# Refining an antibody against a DUF2442 domain-containing protein

The starting design is an antibody Fv that has no reliably predicted position on its target, a DUF2442 domain-containing protein. All structures and binding outcomes here are computed predictions, not laboratory measurements.

Target: MSTTLDTTQPTLQDCEVACLRVTEDFRLSLRFRDGLVAELDFRDDLAEDHGPMSEPLRDPAYFAQVAIEDGVLVWPHGYDIDPVTLHTWARQGYIA

Starting design: VH: QVQLKESGPGLVAPSQSLSITCTVSGLSSTNYSDNWVRQPPGKGLEWLGMILASGEKFYNSTLKSRLSISKDNSKSQIFLKMNSLQTIDDARYYCVRGDYGDDYSTYWGQGTLVTVSA VL: QAVVTQESALTTSPGETVTLTCRSSTGAVTRGHGVNWVQEKPDHLFTGLIGATNNRFPGVPARFSGSLIGDKAALTITGAQTEDEAIYFCALSYDFDWVFGGGTKLTVL

Co-folded model of the target and the binder:
């Protein structure tokens, strides 16, 4: 199975976000500590009901206030995204 | 198997623009980057820029005022335009696809030689 | 802009283990630099070897391995072959820019 992903399970440190850029409404370009570069579009995911903590992110001006704290994406009211989940989305190129 | 092939003008007059096309065949991951890299004669490699599968673009910060990268997904083509060429821009120009977004150098084209001369 | 530095030349012999290094002017090389290694053979034949610091691309011989050693990235060839004579480039990511090292000419004799 030398051609499978058996050699590359990311550690938590691998999944830390190193830098980000908000490129358009609800779109983020990301680079992770392991060097992964991707762009993710959050529009469709934010349209679904994920509870009250995610509601403020539906305003594109507010969404753009995302920051990196200790390798984690965080919005000003405290909403964050699990770094391992974010890394998985970035590798596959879409949000599941 | 991913294959890349560059097609360029060969010879460009000083101060003119360069346009190179990269044609990509084969499938890779859904999250890839297409990169432009050049190698001047007898020298090392210089990354010029990339375009992600999403269309987002990044340029070598020292050259970005002269560069434009675009693509046509319907033709599986990536384009490089570089303005104001001088003899220092003599090089073999390559397109390079990185698989999975974090492997920017996985697949290399054969390169196309560009010479800036009157 | 960051400068990436490699040995200009190294010589080894068939069967020997040789290690090429890659240093960043900005400090220690980390996994976040996403180190890639690329081989150049005559005439202008480029082959990707390693991405994401230590991820060997499909079809690359197992004698090639990537790692971080001290403050540097390293490409180790365990049991060098005569066909490994080539120029080897590393590339490091800084934010969204990629910077190549100057390349190491490996001679196998």
């Amino acid at each position: 199975m030398s051609t499978t992903l058996d050699t590359t399970q990311p550690t938590l440190q691998d999944c830390e976000v190193a830098c980000l850029r908000v490129t358009e409404d609800f779109r983020l370009s990301l680079r992770f500590r392991d060097g992964l570069v991707a762009e993710l579009d959050f529009r469709d995911d934010l349209a679904e009901d994920h509870g009250p903590m995610s509601e403020p992110l539906r305003d594109p001006a507010y969404f753009a206030q995302v920051a990196i704290e200790d390798g984690v994406l965080v919005w000003p009211h405290g909403y964050d995204i699990d770094p391992v989940t974010l890394h998985t989305w970035a590798r596959q190129g879409y949000i599941a | 198997q991913v294959q890349l092939k560059e097609s360029g003008p060969g010879l460009v007059a000083p101060s003119q623009s360069l346009s190179i096309t990269c044609t990509v065949s084969g499938l890779s991951s859904t999250n890839y980057s297409d990169n432009w890299v050049r190698q001047p004669p007898g020298k090392g490699l210089e990354w010029l820029g990339m375009i992600l599968a999403s269309g987002e673009k990044f340029y070598n910060s020292t050259l970005k005022s002269r560069l434009s990268i675009s693509k046509d997904n319907s033709k599986s083509q990536i384009f490089l335009k570089m303005n104001s060429l001088q003899t220092i821009d003599d090089a073999r120009y390559y397109c390079v696809r990185g698989d999975y977004g974090d492997d920017y150098s996985t697949y290399w084209g054969q390169g196309t030689l560009v010479t800036v001369s009157a | 802009q960051a400068v990436v530095t490699q040995e200009s030349a190294l010589t080894t012999s068939p069967g020997e283990t040789v290690t090429l290094t890659c240093r960043s002017s900005t400090g220690a090389v980390t996994r976040g630099h996403g180190v890639n290694w690329v081989q150049e053979k005559p005439d202008h034949l480029f082959t990707g070897l390693i991405g994401a610091t230590n991820n060997r691309f499909p079809g690359v011989p197992a004698r090639f391995s990537g790692s971080l050693i001290g403050d540097k990235a390293a490409l180790t060839i365990t049991g060098a072959q005569t066909e490994d004579e080539a120029i080897y480039f590393c590339a490091l990511s800084y934010d969204f820019d990629w910077v190549f090292g100057g390349g190491t000419k490996l001679t196998v004799l």

Residues are numbered sequentially along each chain, not by an antibody scheme. Each round makes substitutions in the best design so far, the incumbent, and is judged against it.

## Round 1: heavy-chain G98E + G101A

Both glycines lie in CDR-H3, with no contacts that can be assigned. For the G98E + G101A variant, the predicted interface is far better, and it becomes the incumbent.

The antibody now settles into place, though E98 only grazes target G35 and A101 only brushes target R91. Replacing flexible glycines may steady the loop, but neither substitution can be credited alone.

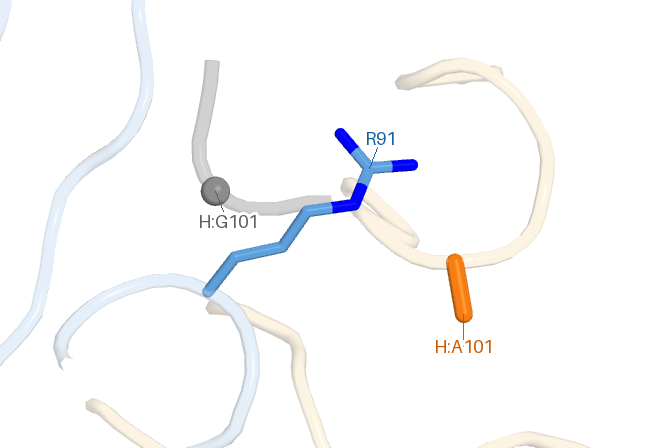
Heavy-chain G101A near target R91, with the old binder laid onto the new pose (old side chain gray, new orange, target blue). Dashes in these pictures mark polar contacts in a single prediction; a bond that most other predictions lack is treated as absent in the text.

## Round 2: heavy-chain Y100E + light-chain R31Q

Heavy-chain Y100 rests on target L36, and its backbone hydrogen-bonds to target R91. Light-chain R31, in CDR-L1, forms a salt bridge with target D14. Carrying Y100E + R31Q, the antibody is predicted to bind far less readily.

No dependable pose remains. Losing the aromatic packing, the charge pair or both could be responsible.

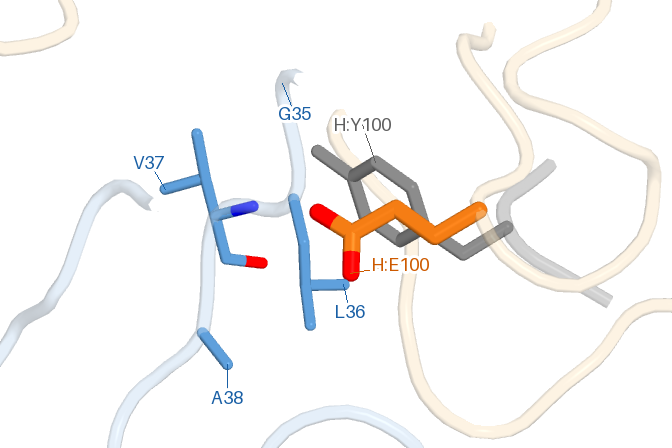
Heavy-chain Y100E laid onto the earlier pose, beside target G35, L36, V37 and A38.

## Round 3: heavy-chain N31R

In CDR-H1, N31 lies against target R91 and hydrogen-bonds to its backbone. N31R seems to diminish predicted affinity.

The arginine keeps those contacts, adds a bond to the backbone of target A90 and touches target Q92. Placing a positive charge beside R91 may cost more than these additions return.

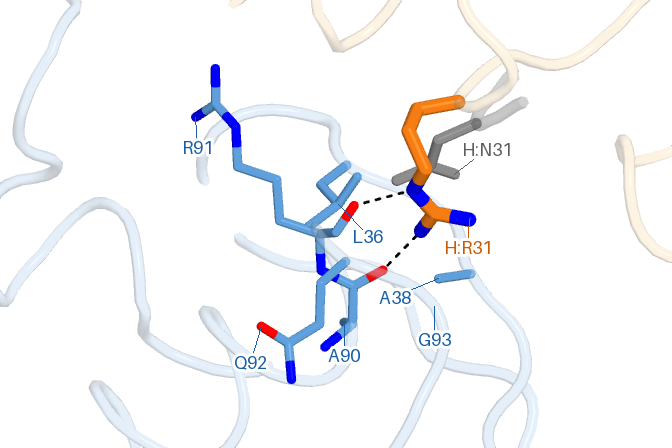
Heavy-chain N31R near target A90, R91 and Q92.

## Round 4: light-chain G34F

G34, in CDR-L1, makes only glancing contact with target R33. With G34F, the modelled hold on the target loosens.

The ring meets target A18 and the stretch from R31 to G35, but other light-chain residues lose their contacts with target D14, R31 and D34. Its bulk probably displaces these neighbours.

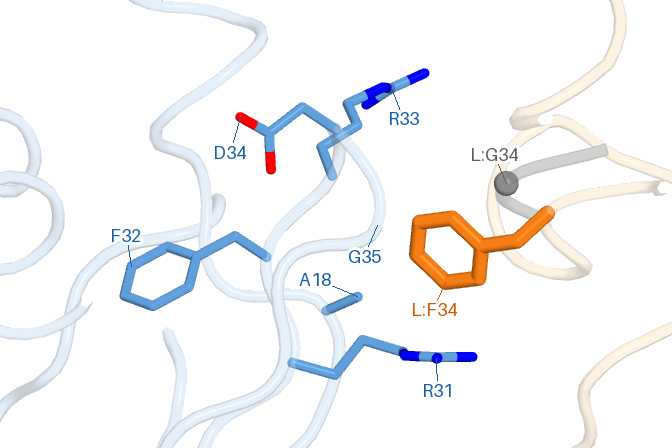
Light-chain G34F with target A18 and R31 through G35.

## Round 5: heavy-chain S54N + Y104N + light-chain S93T

Heavy-chain S54 hydrogen-bonds to target E39, while heavy-chain Y104 bonds to target D34 and covers D34 through L36. Light-chain S93 hydrogen-bonds to target R31. For this variant, the computed interface is far worse.

N54 scarcely reaches E39, N104 bonds to the D34 backbone without the ring's packing, and T93 touches target R31 without bonding. Any of these losses could contribute.

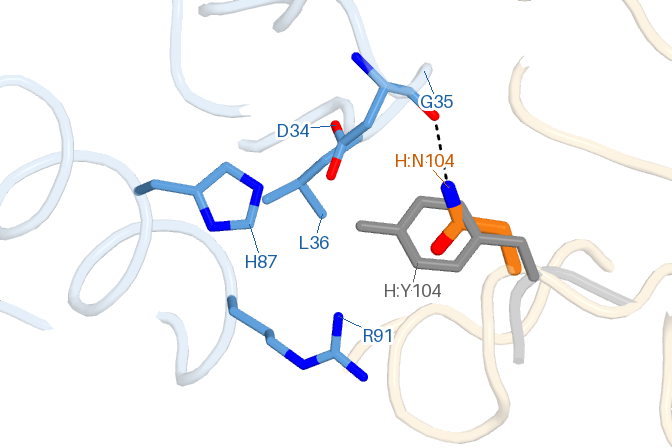
Heavy-chain Y104N near target D34, G35, L36 and R91.

## Round 6: heavy-chain N31D + Y104K + light-chain F96L

Heavy-chain N31 contacts target R91, and heavy-chain Y104 covers target D34 through L36. In CDR-L3, F96 spreads across the target's strands at C19 through R21, S29 through R31, and V37. So modified, the antibody is expected to bind far less readily.

Its placement becomes uncertain. Removing aromatic rings from both chains plausibly strips away packing, though the effects cannot be separated.

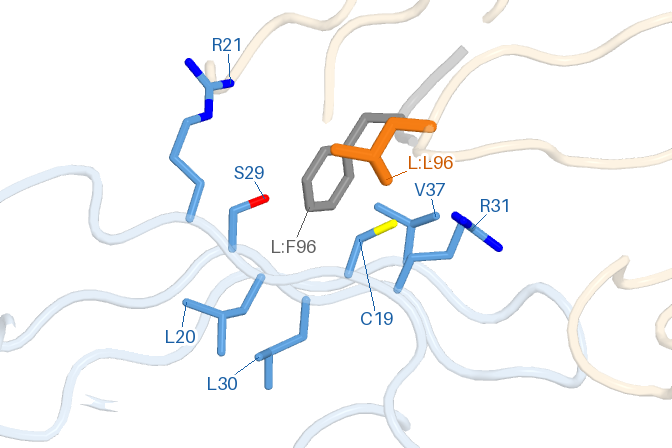
Light-chain F96L with target C19 through R21, S29 through R31, and V37.

## Round 7: light-chain G32Y

G32, in CDR-L1, hydrogen-bonds through its backbone to target R31. G32Y seems to enhance predicted affinity and joins the incumbent.

The tyrosine keeps that bond, lies against target E16 and A18, and hydrogen-bonds to E16. Elsewhere, heavy-chain F58 gains target V37 and light-chain R31 gains target R33, while heavy-chain S54 loses its bond to target E39. The ring probably helps by covering unused surface.

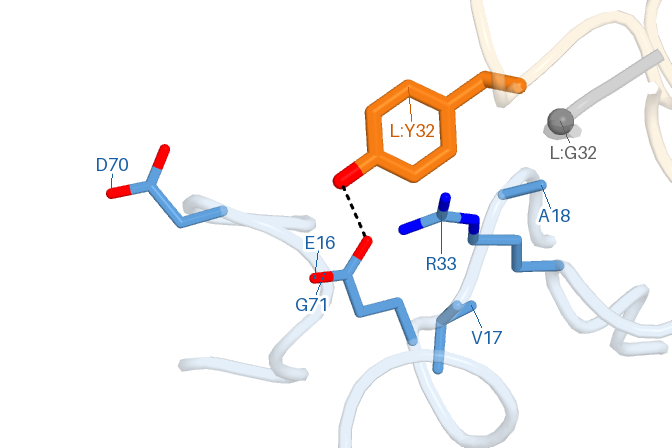
Light-chain G32Y near target E16, V17, A18 and R33.

## Round 8: heavy-chain D103G

D103 sits in CDR-H3 without any lasting target contact. With D103G, the predicted hold loosens.

The glycine makes no lasting contact either. Heavy-chain M50, F58 and Y100 all lose contacts with target V37, although heavy-chain S54 and E56 pick up target E39 and T23. The aspartate may support a loop shape that positions other residues.

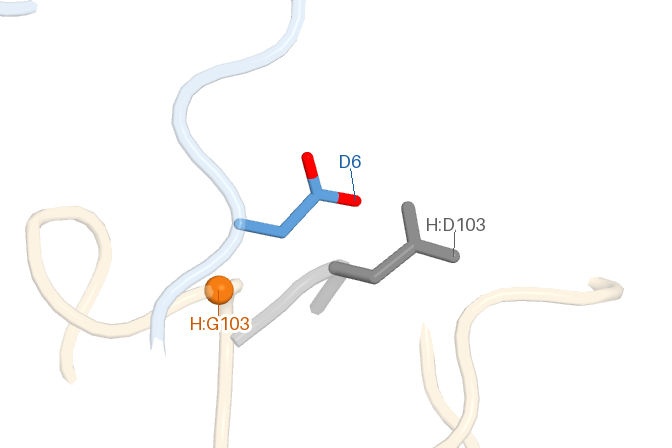
Heavy-chain D103G with target D6.

## Round 9: heavy-chain L27M

L27, in CDR-H1, has no consistent partner on the target. For the L27M variant, the modelled interface is about the same, and the incumbent stays.

Methionine likewise finds no partner, as might be expected of a conservative swap outside the interface.

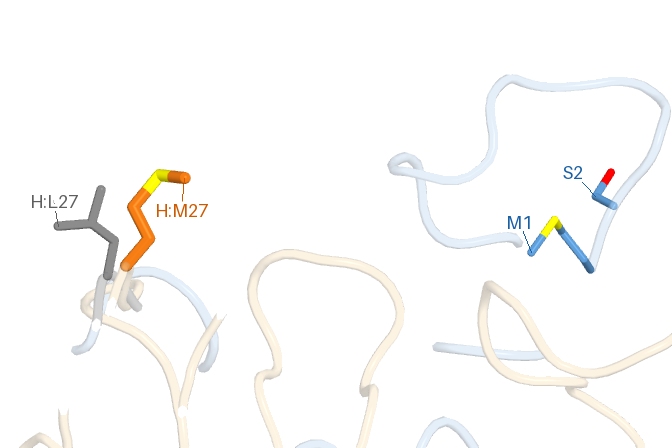
Heavy-chain L27M with target M1 and S2.

## Round 10: heavy-chain L52V + light-chain G34F + D95N

Heavy-chain L52, in CDR-H2, rests on target V37 and A38. Light-chain G34 now skims target R31, to which the backbone of light-chain D95 hydrogen-bonds. With these substitutions, the antibody is predicted to bind far less readily.

It finds no clear pose. G34F is already unfavourable alone, and the shorter valine or the lost charge may add to the damage.

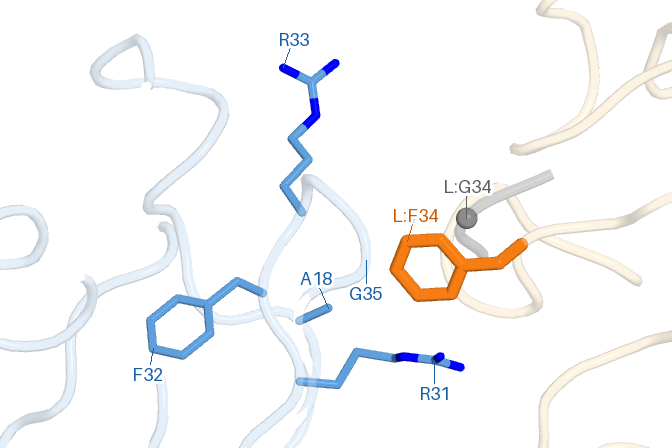
Light-chain G34F near target A18, R31, F32, R33 and G35.

## Round 11: heavy-chain F58L + light-chain S93Y

F58, in CDR-H2, lies over target S29 and V37, and S93, in CDR-L3, hydrogen-bonds to target R31. F58L + S93Y seems to diminish computed affinity sharply.

L58 hardly reaches V37, and Y93 touches R31 without the bond. Heavy-chain Y100 also loses its bonds to target V37 and R91. Too little bulk at one site and too much at the other may shift the antibody.

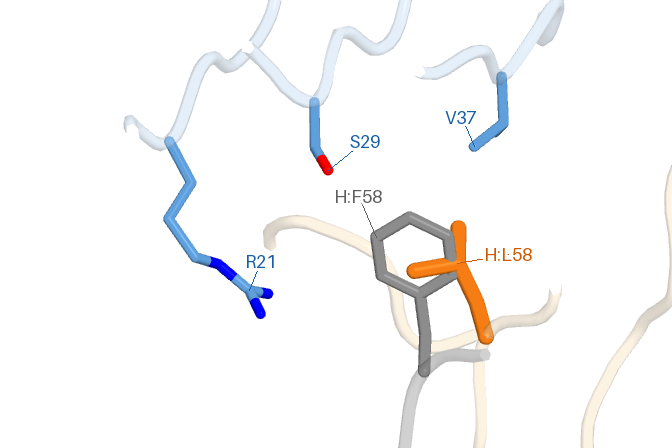
Heavy-chain F58L near target R21, S29 and V37.

## Round 12: heavy-chain Y100I + light-chain G34H

Heavy-chain Y100 leans on target L36 and hydrogen-bonds with target R91 and the V37 backbone. Light-chain G34 just brushes target R31. With Y100I + G34H, the modelled hold loosens greatly.

No trustworthy pose emerges. Isoleucine lacks tyrosine's ring and hydroxyl, and histidine may crowd the glycine's site, so either could be at fault.

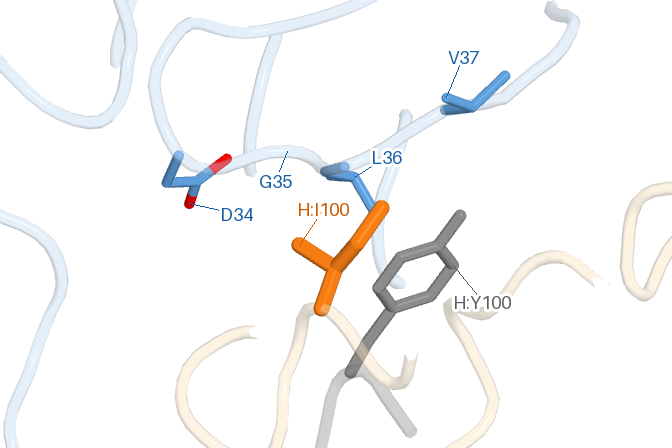
Heavy-chain Y100I laid onto the earlier pose, beside target D34 through V37.

## Round 13: heavy-chain L52Y

L52 sits against the small hydrophobic strand residues V37 and A38 of the target. For the L52Y variant, the predicted interface is far worse.

This substitution alone leaves the antibody without a settled position, suggesting that the space fits leucine but not a larger, rigid ring with a polar tip.

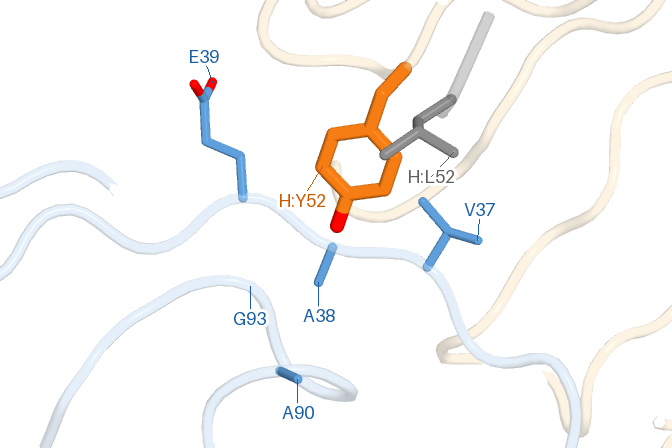
Heavy-chain L52Y near target V37, A38 and E39.

## Round 14: light-chain G34K + A52R

G34 grazes target R31, and A52, in CDR-L2, nestles against target D34. Bearing G34K + A52R, the antibody is expected to bind far less readily.

K34 bonds to the backbone of target G35, but R52 only skims D34 and forms no salt bridge. Despite some gains elsewhere, heavy-chain M50 and F58 lose target V37. The long side chains may push the antibody off that strand.

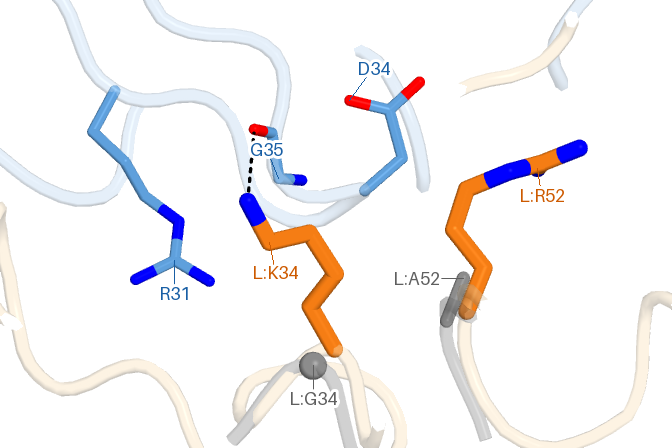
Light-chain G34K + A52R near target R31, D34 and G35, with the old binder laid onto the new pose.

## Round 15: heavy-chain N31Q + S33V + F58Y

N31 now only brushes target L36 and R91, S33 has no lasting contact, and F58 covers target S29 and V37. N31Q + S33V + F58Y seems to enhance predicted affinity, and all three are carried forward.

Q31 lies against target R91, bonding to both its backbone and side chain, while heavy-chain Y104 loses its own bond there. Y58 keeps the ring's packing and adds a bond to S29, and V33 remains without a steady partner. The new hydrogen bonds are a plausible cause, but no substitution is tested alone.

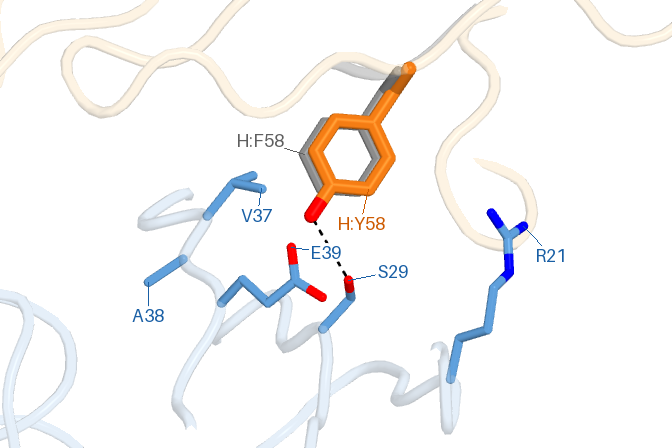
Heavy-chain F58Y near target R21, S29 and V37.

## Round 16: light-chain G34F + W98R

G34 lightly touches target R31, and W98, in CDR-L3, has no persistent target contact. With G34F + W98R, the computed hold loosens markedly.

F34 presses on the target around A18 and R31 through R33, while heavy-chain M50 and Y58 lose target V37. R98 brings a positive charge near target R31, so repulsion may compound crowding.

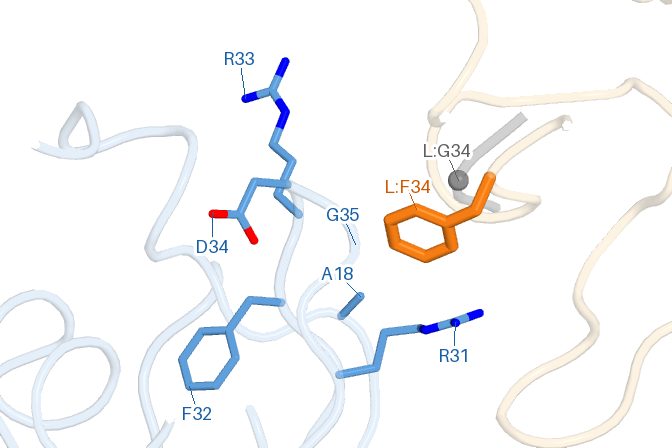
Light-chain G34F beside target A18 and R31 through G35.

## Round 17: light-chain G34F

G34, at the edge of contact with target R31, is replaced alone in the current incumbent. For this G34F variant, the predicted interface is far worse.

The ring meets target R31 through R33 and G35, but heavy-chain M50 and Y58 again lose target V37, and light-chain Y32 loses its bond to target E16. Bulk here appears to gain local contacts at the expense of more useful ones.

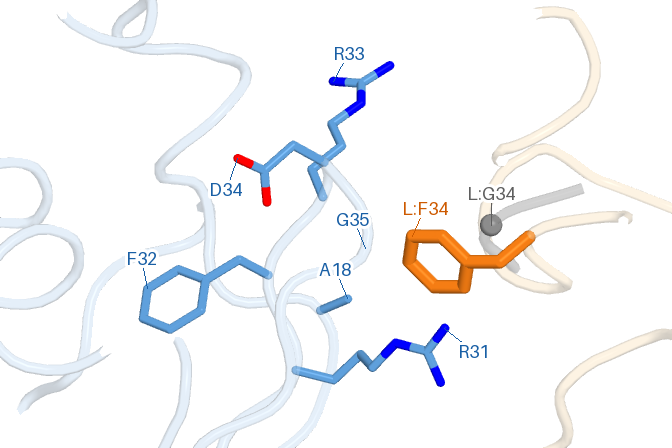
Light-chain G34F with target A18 and R31 through G35.

## The final design

The best design comes from round 15 and is predicted to bind far better than the start. It carries heavy-chain N31Q + S33V + F58Y + G98E + G101A and light-chain G32Y. Confidence in its modelled interface is moderate.

Final design: VH: QVQLKESGPGLVAPSQSLSITCTVSGLSSTQYVDNWVRQPPGKGLEWLGMILASGEKYYNSTLKSRLSISKDNSKSQIFLKMNSLQTIDDARYYCVREDYADDYSTYWGQGTLVTVSA VL: QAVVTQESALTTSPGETVTLTCRSSTGAVTRYHGVNWVQEKPDHLFTGLIGATNNRFPGVPARFSGSLIGDKAALTITGAQTEDEAIYFCALSYDFDWVFGGGTKLTVL

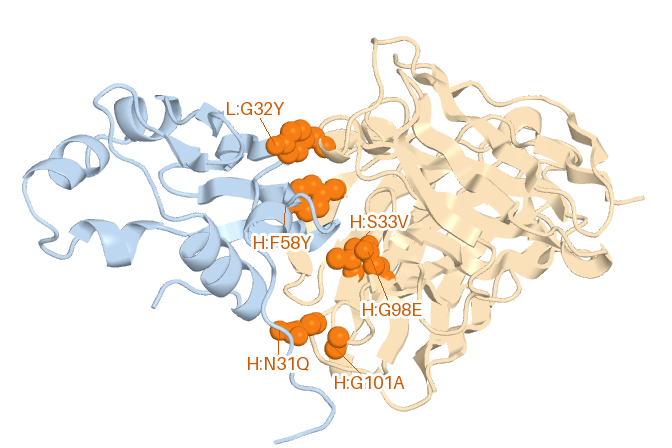
The final complex, with the target pale blue, the binder pale orange and side chains that differ from the start as orange spheres.

## What this target wants from a binder

The predictions favour hydrophobic cover of the strands around target V37, supplied by heavy-chain M50, L52 and Y58 and light-chain F96. They also favour tyrosines that both pack and hydrogen-bond: heavy-chain Y58 at target S29, heavy-chain Y100 and Y104 along target D34 through V37, and light-chain Y32 at target E16. Of these tyrosines, only Y32 is tested in isolation.

Neutral polar partners appear to suit the target's arginines, with heavy-chain Q31 at target R91 and the small light-chain S93 at target R31. In CDR-H3, the predictions prefer D103 and the pair E98 and A101 to glycines, despite little direct contact.

They disfavour bulk at light-chain G34, tyrosine at heavy-chain L52 and, more tentatively, new positive charge near target R31 or R91. Above all, they argue against added contacts that come at the cost of packing on target V37.